Scientist: The target is a RelE/StbE addiction module toxin from Methanomicrobiales, possibly one domain of it: MSKFTLLISKGAERDLAQLPKFARRSLEVAFAELELLENPREKLGPLKGRAKGLYSLRTGEYRAILEIFDNKLMLLVIEAGHRKTIYRKYQS

The starting binder is a nanobody: QLQLVESGGGLVQAGGSMRLSCAASRNIDGFIMGWHRQAPGKQRELVAKIFLDLTNYADSVKGRFTISRDNTKNTVYLQMNSLKVEDTAVYYCAARDLLRNTTYWGQGTQVTVSS

Where do they meet?

Colleague: Mainly along the target helix carrying Glu28 to Leu36, and the strand around Leu6. Binder Ile32, Phe51 and Leu98 surround the target's small Ala32, while binder Lys49 and Arg96 form salt bridges with target Glu35. Numbering is sequential along each chain, with no antibody scheme. All structures and binding effects here are computed predictions, not measurements.

Scientist: What happens with F51R, R96G and L99F together?

Colleague: The mutant ranks far below the start and has no reliable pose. Originally, Phe51 covers target Val29, Ala32 and Leu36, Arg96 holds target Glu35 and the Leu6 backbone, and Leu99 meets target Glu28. Any of the mutations could be responsible.

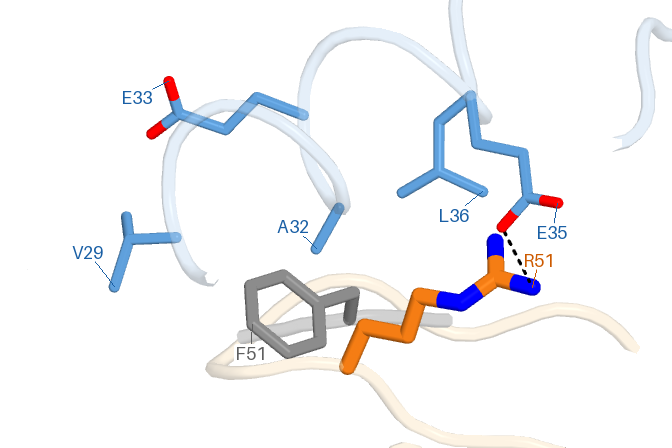
F51R near target Val29, Ala32 and Leu36, with the old side chain gray, the new one orange and target residues blue. Only one of the repeated predictions is pictured each time, with dashes for its possible hydrogen bonds; the description keeps to bonds found in a majority of the models.

Scientist: And L98V, in CDR3?

Colleague: Computed binding is essentially unchanged, so the start remains the running best. The shorter valine keeps target Leu6 and Ala32 but loses Phe31. Elsewhere, binder Lys49 loses its salt bridge and Leu99 reaches target Ile8, so gains may offset losses.

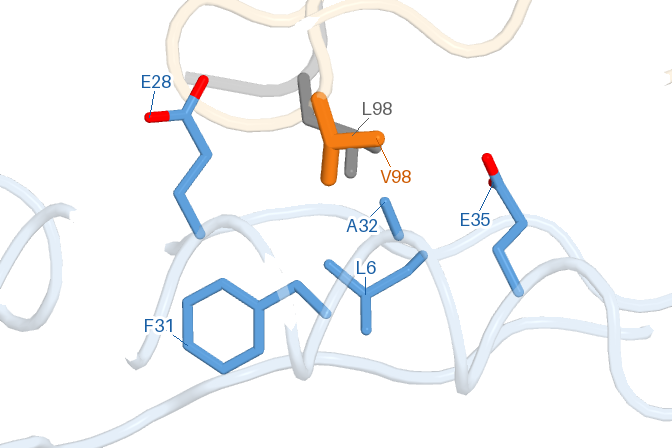
L98V beside target Leu6, Phe31 and Ala32.

Scientist: What about I32Y, I50Y and A58L?

Colleague: They are predicted to impair binding severely, leaving the pose uncertain. Ile32, in CDR1, fits against target Ala32, Glu35 and Leu36, whereas the other two only graze the target. Tyrosine may crowd that spot, though I32Y is not isolated.

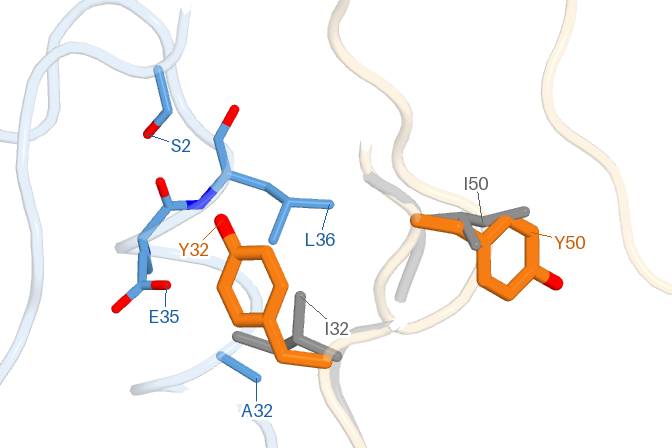
I32Y and I50Y, overlaid on the earlier pose, near target Ala32, Glu35 and Leu36.

Scientist: How does F51Q do alone?

Colleague: Computed binding drops sharply, and no dependable pose emerges. A polar amide replaces the CDR2 ring lying over target Val29, Ala32 and Leu36, which suggests that this patch needs a hydrophobic cover.

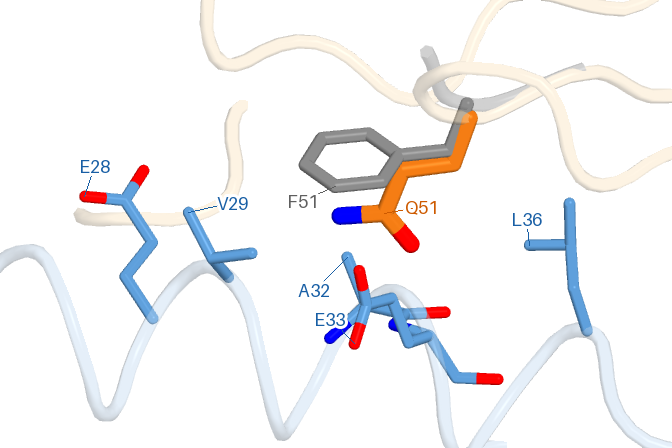
F51Q, overlaid on the earlier pose, by target Val29, Ala32 and Leu36.

Scientist: And L98Y?

Colleague: It ranks far lower. Leucine nestles among target Leu6, Phe31 and Ala32, where a larger, rigid ring may fit poorly. The mutant has no trustworthy pose to confirm that.

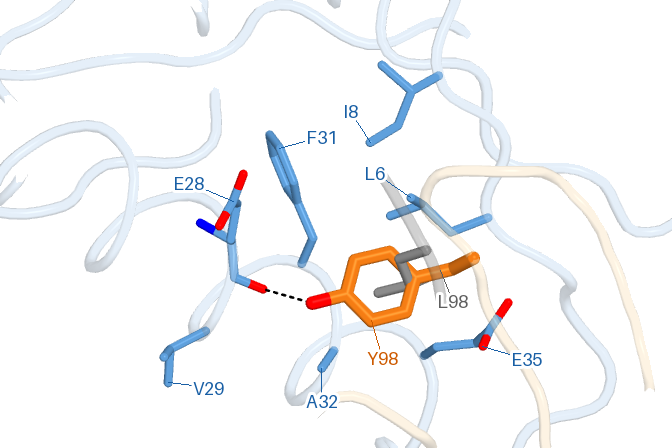
L98Y among target Leu6, Phe31 and Ala32.

Scientist: What do I32R, L54N and T55L give?

Colleague: A mutant that underperforms badly in silico and cannot be placed reliably. Arginine puts a charge where isoleucine met target Ala32, Glu35 and Leu36, and asparagine replaces a leucine resting on target Glu33. Binder Thr55 had little contact. Lost hydrophobic packing is a plausible cause.

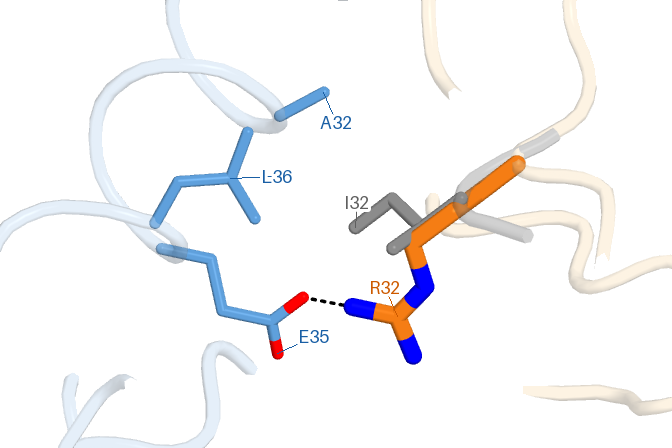
I32R beside target Ala32, Glu35 and Leu36.

Scientist: Suppose L98Y comes with G30N and L54I.

Colleague: That ranks lower than the start. Asn30 hydrogen-bonds to target Arg25, Ile54 adds target Leu36, and Tyr98 bonds to the target's Glu28 backbone. However, position 98 leaves target Leu6, and binder Lys49 and Lys62 lose their salt bridges to target Glu35 and Glu38, which may outweigh the gains.

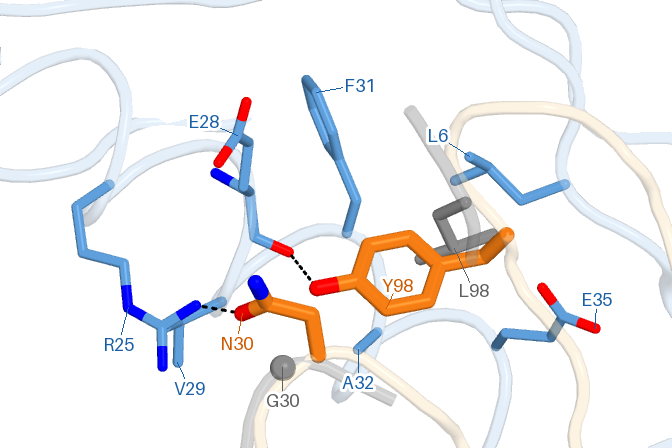
L98Y and G30N with target Arg25, Glu28 and Phe31.

Scientist: What does I32M do?

Colleague: It is predicted to improve binding and becomes the running best. Methionine touches the same target residues, Ala32, Glu35 and Leu36, and its flexible, unbranched chain may fit them more easily. Binder Leu99 gains target Arg24 and Phe31, although Phe51 loses target Leu36 and Leu98 loses target Leu6.

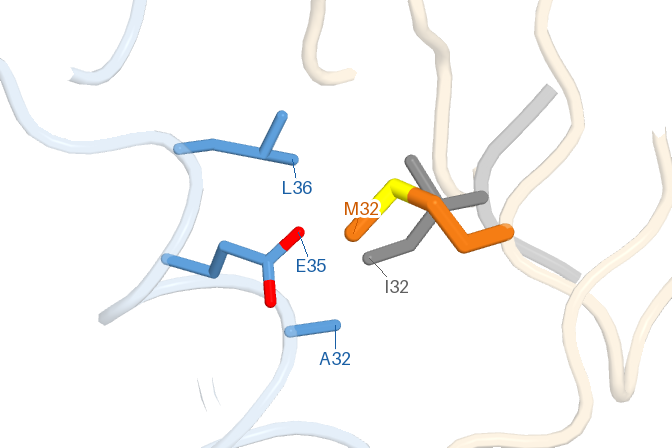
I32M against target Ala32, Glu35 and Leu36.

Scientist: And L54M on top of that?

Colleague: Computed binding goes up, so the running best now carries both methionines. In CDR2, Leu54 was touching target Glu33 and Leu36, and Met54 keeps only Glu33. The contacts don't explain the gain.

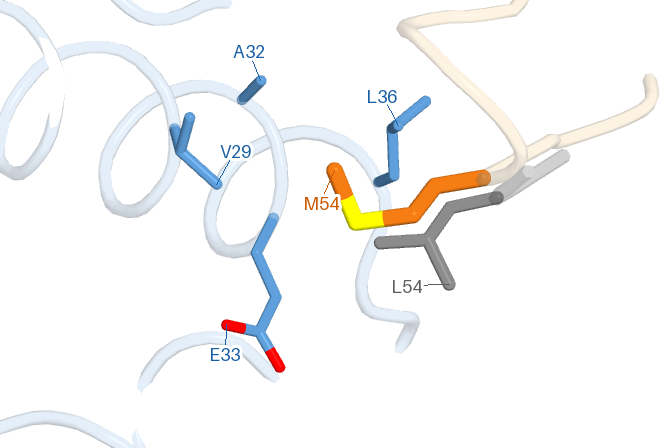
L54M near target Glu33 and Leu36.

Scientist: How does L98V behave in this background?

Colleague: It ranks far lower. Leucine was resting on target Ala32, while valine merely brushes target Leu6, Ile8, Phe31 and Glu35. The shorter chain seems unable to pack here, although the starting design tolerated it.

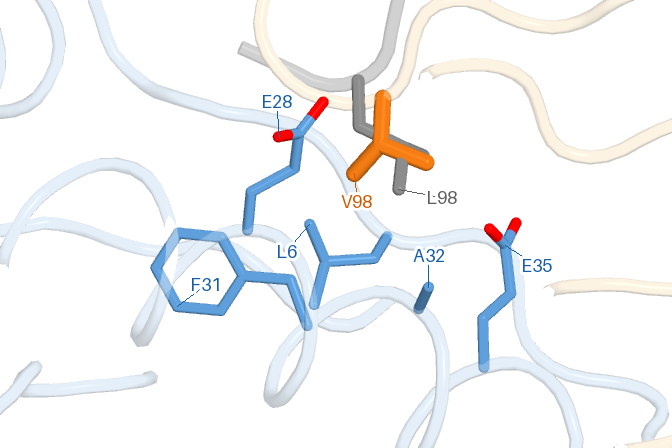
L98V with target Leu6, Phe31, Ala32 and Glu35.

Scientist: What about K49Y, N56D and L98M?

Colleague: Computed binding falls steeply, with no credible pose. The mutant gives up Lys49's salt bridge to target Glu35 and alters the side chain against target Ala32. Asn56, which bonded to the target's Leu36 backbone, becomes an acid near an acidic surface. Charge mismatch may contribute.

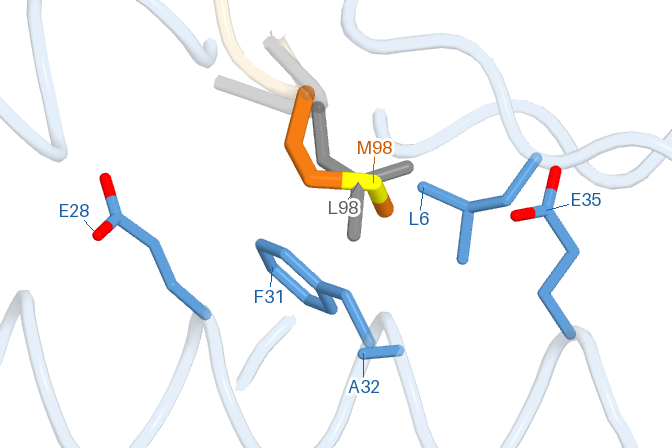
L98M near target Phe31 and Ala32.

Scientist: And D97L?

Colleague: It ranks about level and is not kept. Asp97, in CDR3, lies near the like charge of target Glu28, and leucine makes no lasting target contact. Removing that possible repulsion seems to matter little by itself.

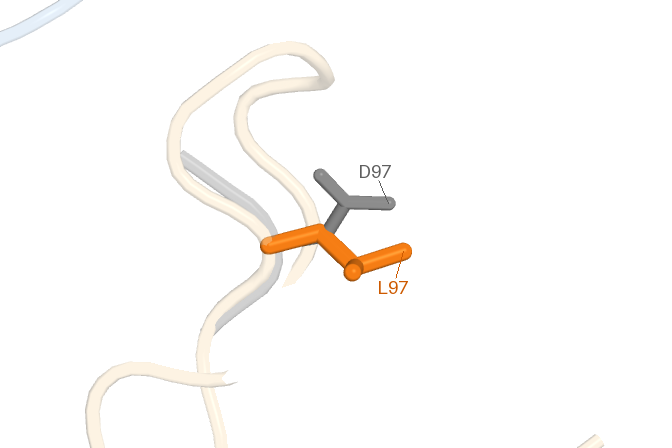
D97L, with no target residue close enough to draw.

Scientist: How do A58W, L98R and L99W fare?

Colleague: They greatly underperform the running best in silico, and the pose is unresolved. Binder Ala58 had no stable contact, but Leu98 met target Ala32 and Leu99 lay against target Arg24, Glu28 and Phe31. Added charge and bulk may disrupt that packing.

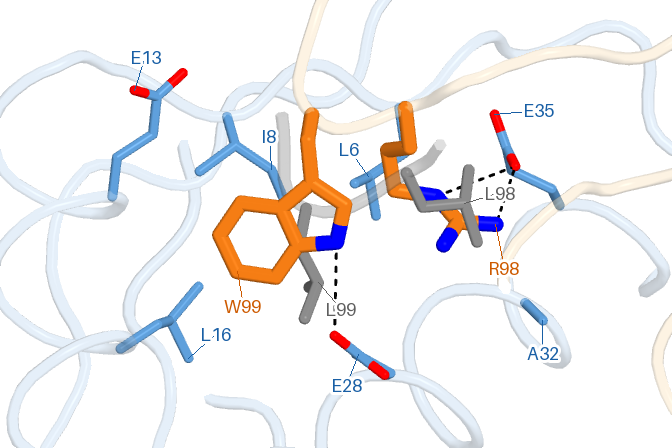
L99W and L98R near target Ile8, Glu28 and Ala32.

Scientist: What about L99N alone?

Colleague: It is predicted to impair binding heavily, again without a reliable pose. Leucine can cover target Phe31 and the carbon stems of Arg24 and Glu28. Asparagine is similar in size but polar, so hydrophobic character probably matters here.

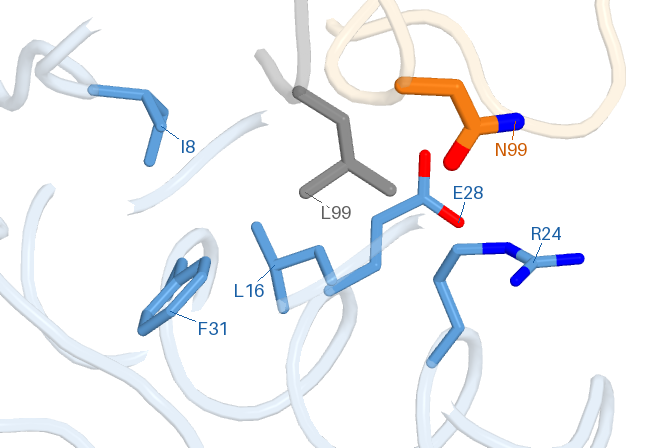
L99N, overlaid on the earlier pose, by target Arg24, Glu28 and Phe31.

Scientist: And D97L, L98V and R100G together?

Colleague: This mutant ranks higher, and all three mutations join the running best. Leu97 removes the charge near target Glu28, Val98 touches target Glu28 as well as Ala32, and Gly100, like the arginine, only skims the surface. Binder Asp29 gains a salt bridge to target Arg25, and Lys49 a hydrogen bond to the target's Phe4 backbone. Alone, D97L was neutral and L98V ranked far lower, so glycine may let the loop resettle, but its effect is not isolated.

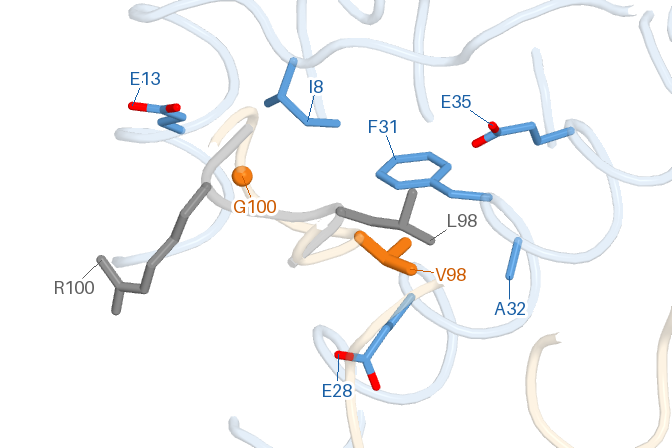
L98V and R100G with target Ile8, Glu13, Glu28 and Ala32.

Scientist: What comes of N56Y, G100W and N101Y?

Colleague: Computed binding goes down a long way. Tyr56 trades hydrogen bonds with target Lys3 and the Leu36 backbone for one with Glu38. Trp100 finds no steady partner, while Tyr101 preserves the contacts with target Leu7 and Ile8. Binder Lys49 and Arg96 lose their bonds to the target backbone at Phe4 and Leu6, suggesting a looser hold along the strand.

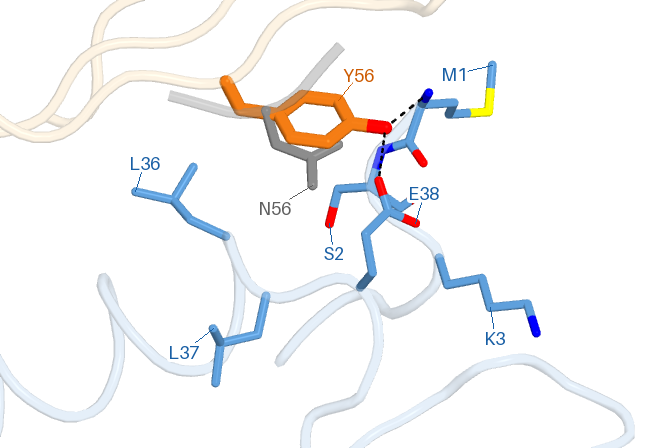
N56Y near target Met1, Lys3, Leu36 and Glu38.

Scientist: And G100I by itself?

Colleague: It underperforms in silico. Both residues only graze target Ile8 and Glu13, but binder Val98 shifts from target Ala32 to Phe31. A branched residue may restrict a loop shape that glycine allows.

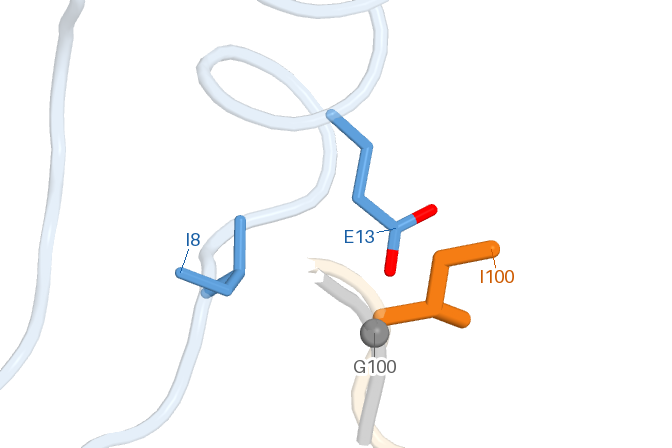
G100I near target Ile8 and Glu13.

Scientist: What does V98Y do?

Colleague: It ranks lower. Valine touched target Glu28 and Ala32, whereas tyrosine spreads over target Leu6, Ile8, Phe31 and Ala32 and hydrogen-bonds to Glu35. Meanwhile binder Phe51 and Leu99 lose target Glu28, and Lys49 loses its backbone bond. The ring seems to gain contacts at its neighbors' expense.

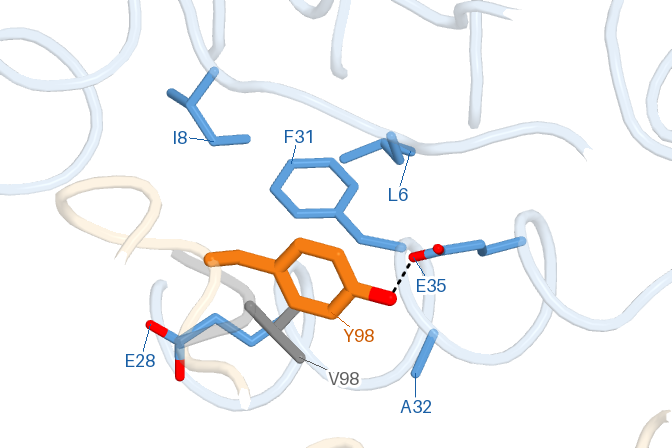
V98Y among target Leu6, Ile8, Phe31, Ala32 and Glu35.

Scientist: And F51R, R96S and L99D?

Colleague: They are predicted to impair binding greatly, and no pose is convincing. Charges replace Phe51 and Leu99, which both lay against the target helix, and serine is probably too short to replace Arg96's bonds to target Glu35 and the Leu6 backbone. Their separate shares are unknown.

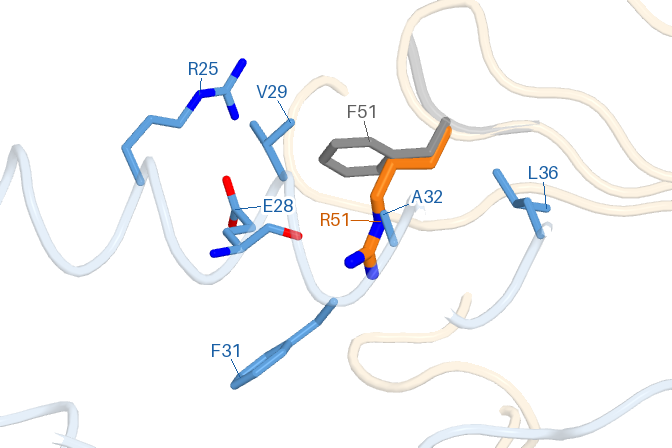
F51R, overlaid on the earlier pose, near target Glu28, Val29 and Ala32.

Scientist: Which design is best overall?

Colleague: The one carrying I32M, L54M, D97L, L98V and R100G, which ranks far above the start and has a confidently predicted interface: QLQLVESGGGLVQAGGSMRLSCAASRNIDGFMMGWHRQAPGKQRELVAKIFLDMTNYADSVKGRFTISRDNTKNTVYLQMNSLKVEDTAVYYCAARLVLGNTTYWGQGTQVTVSS

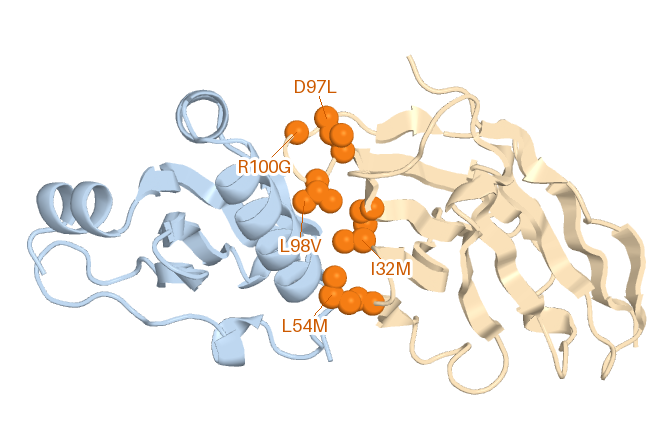
The final complex, with the target pale blue, the binder pale orange and the side chains changed from the start as orange spheres.

Scientist: So what does this target want from a binder?

Colleague: The predictions favor hydrophobic cover for its helix: binder Met32, Phe51 and Val98 around target Ala32, Met54 on target Glu33, and Leu99 against target Arg24, Glu28 and Phe31. Around that core, they favor complementary charges, with Lys49 and Arg96 at target Glu35, Lys62 at target Glu38 and Asp29 at target Arg25. Binder Lys49, Asn56, Arg96 and Asn101 also hydrogen-bond to the target backbone.

They disfavor polar replacements at binder positions 51 and 99, tyrosine at 98, and isoleucine in place of Gly100. Combinations that remove Lys49 or Arg96 also rank poorly. Valine at 98 is favored only alongside Leu97 and Gly100, so CDR3 is best judged as a whole loop.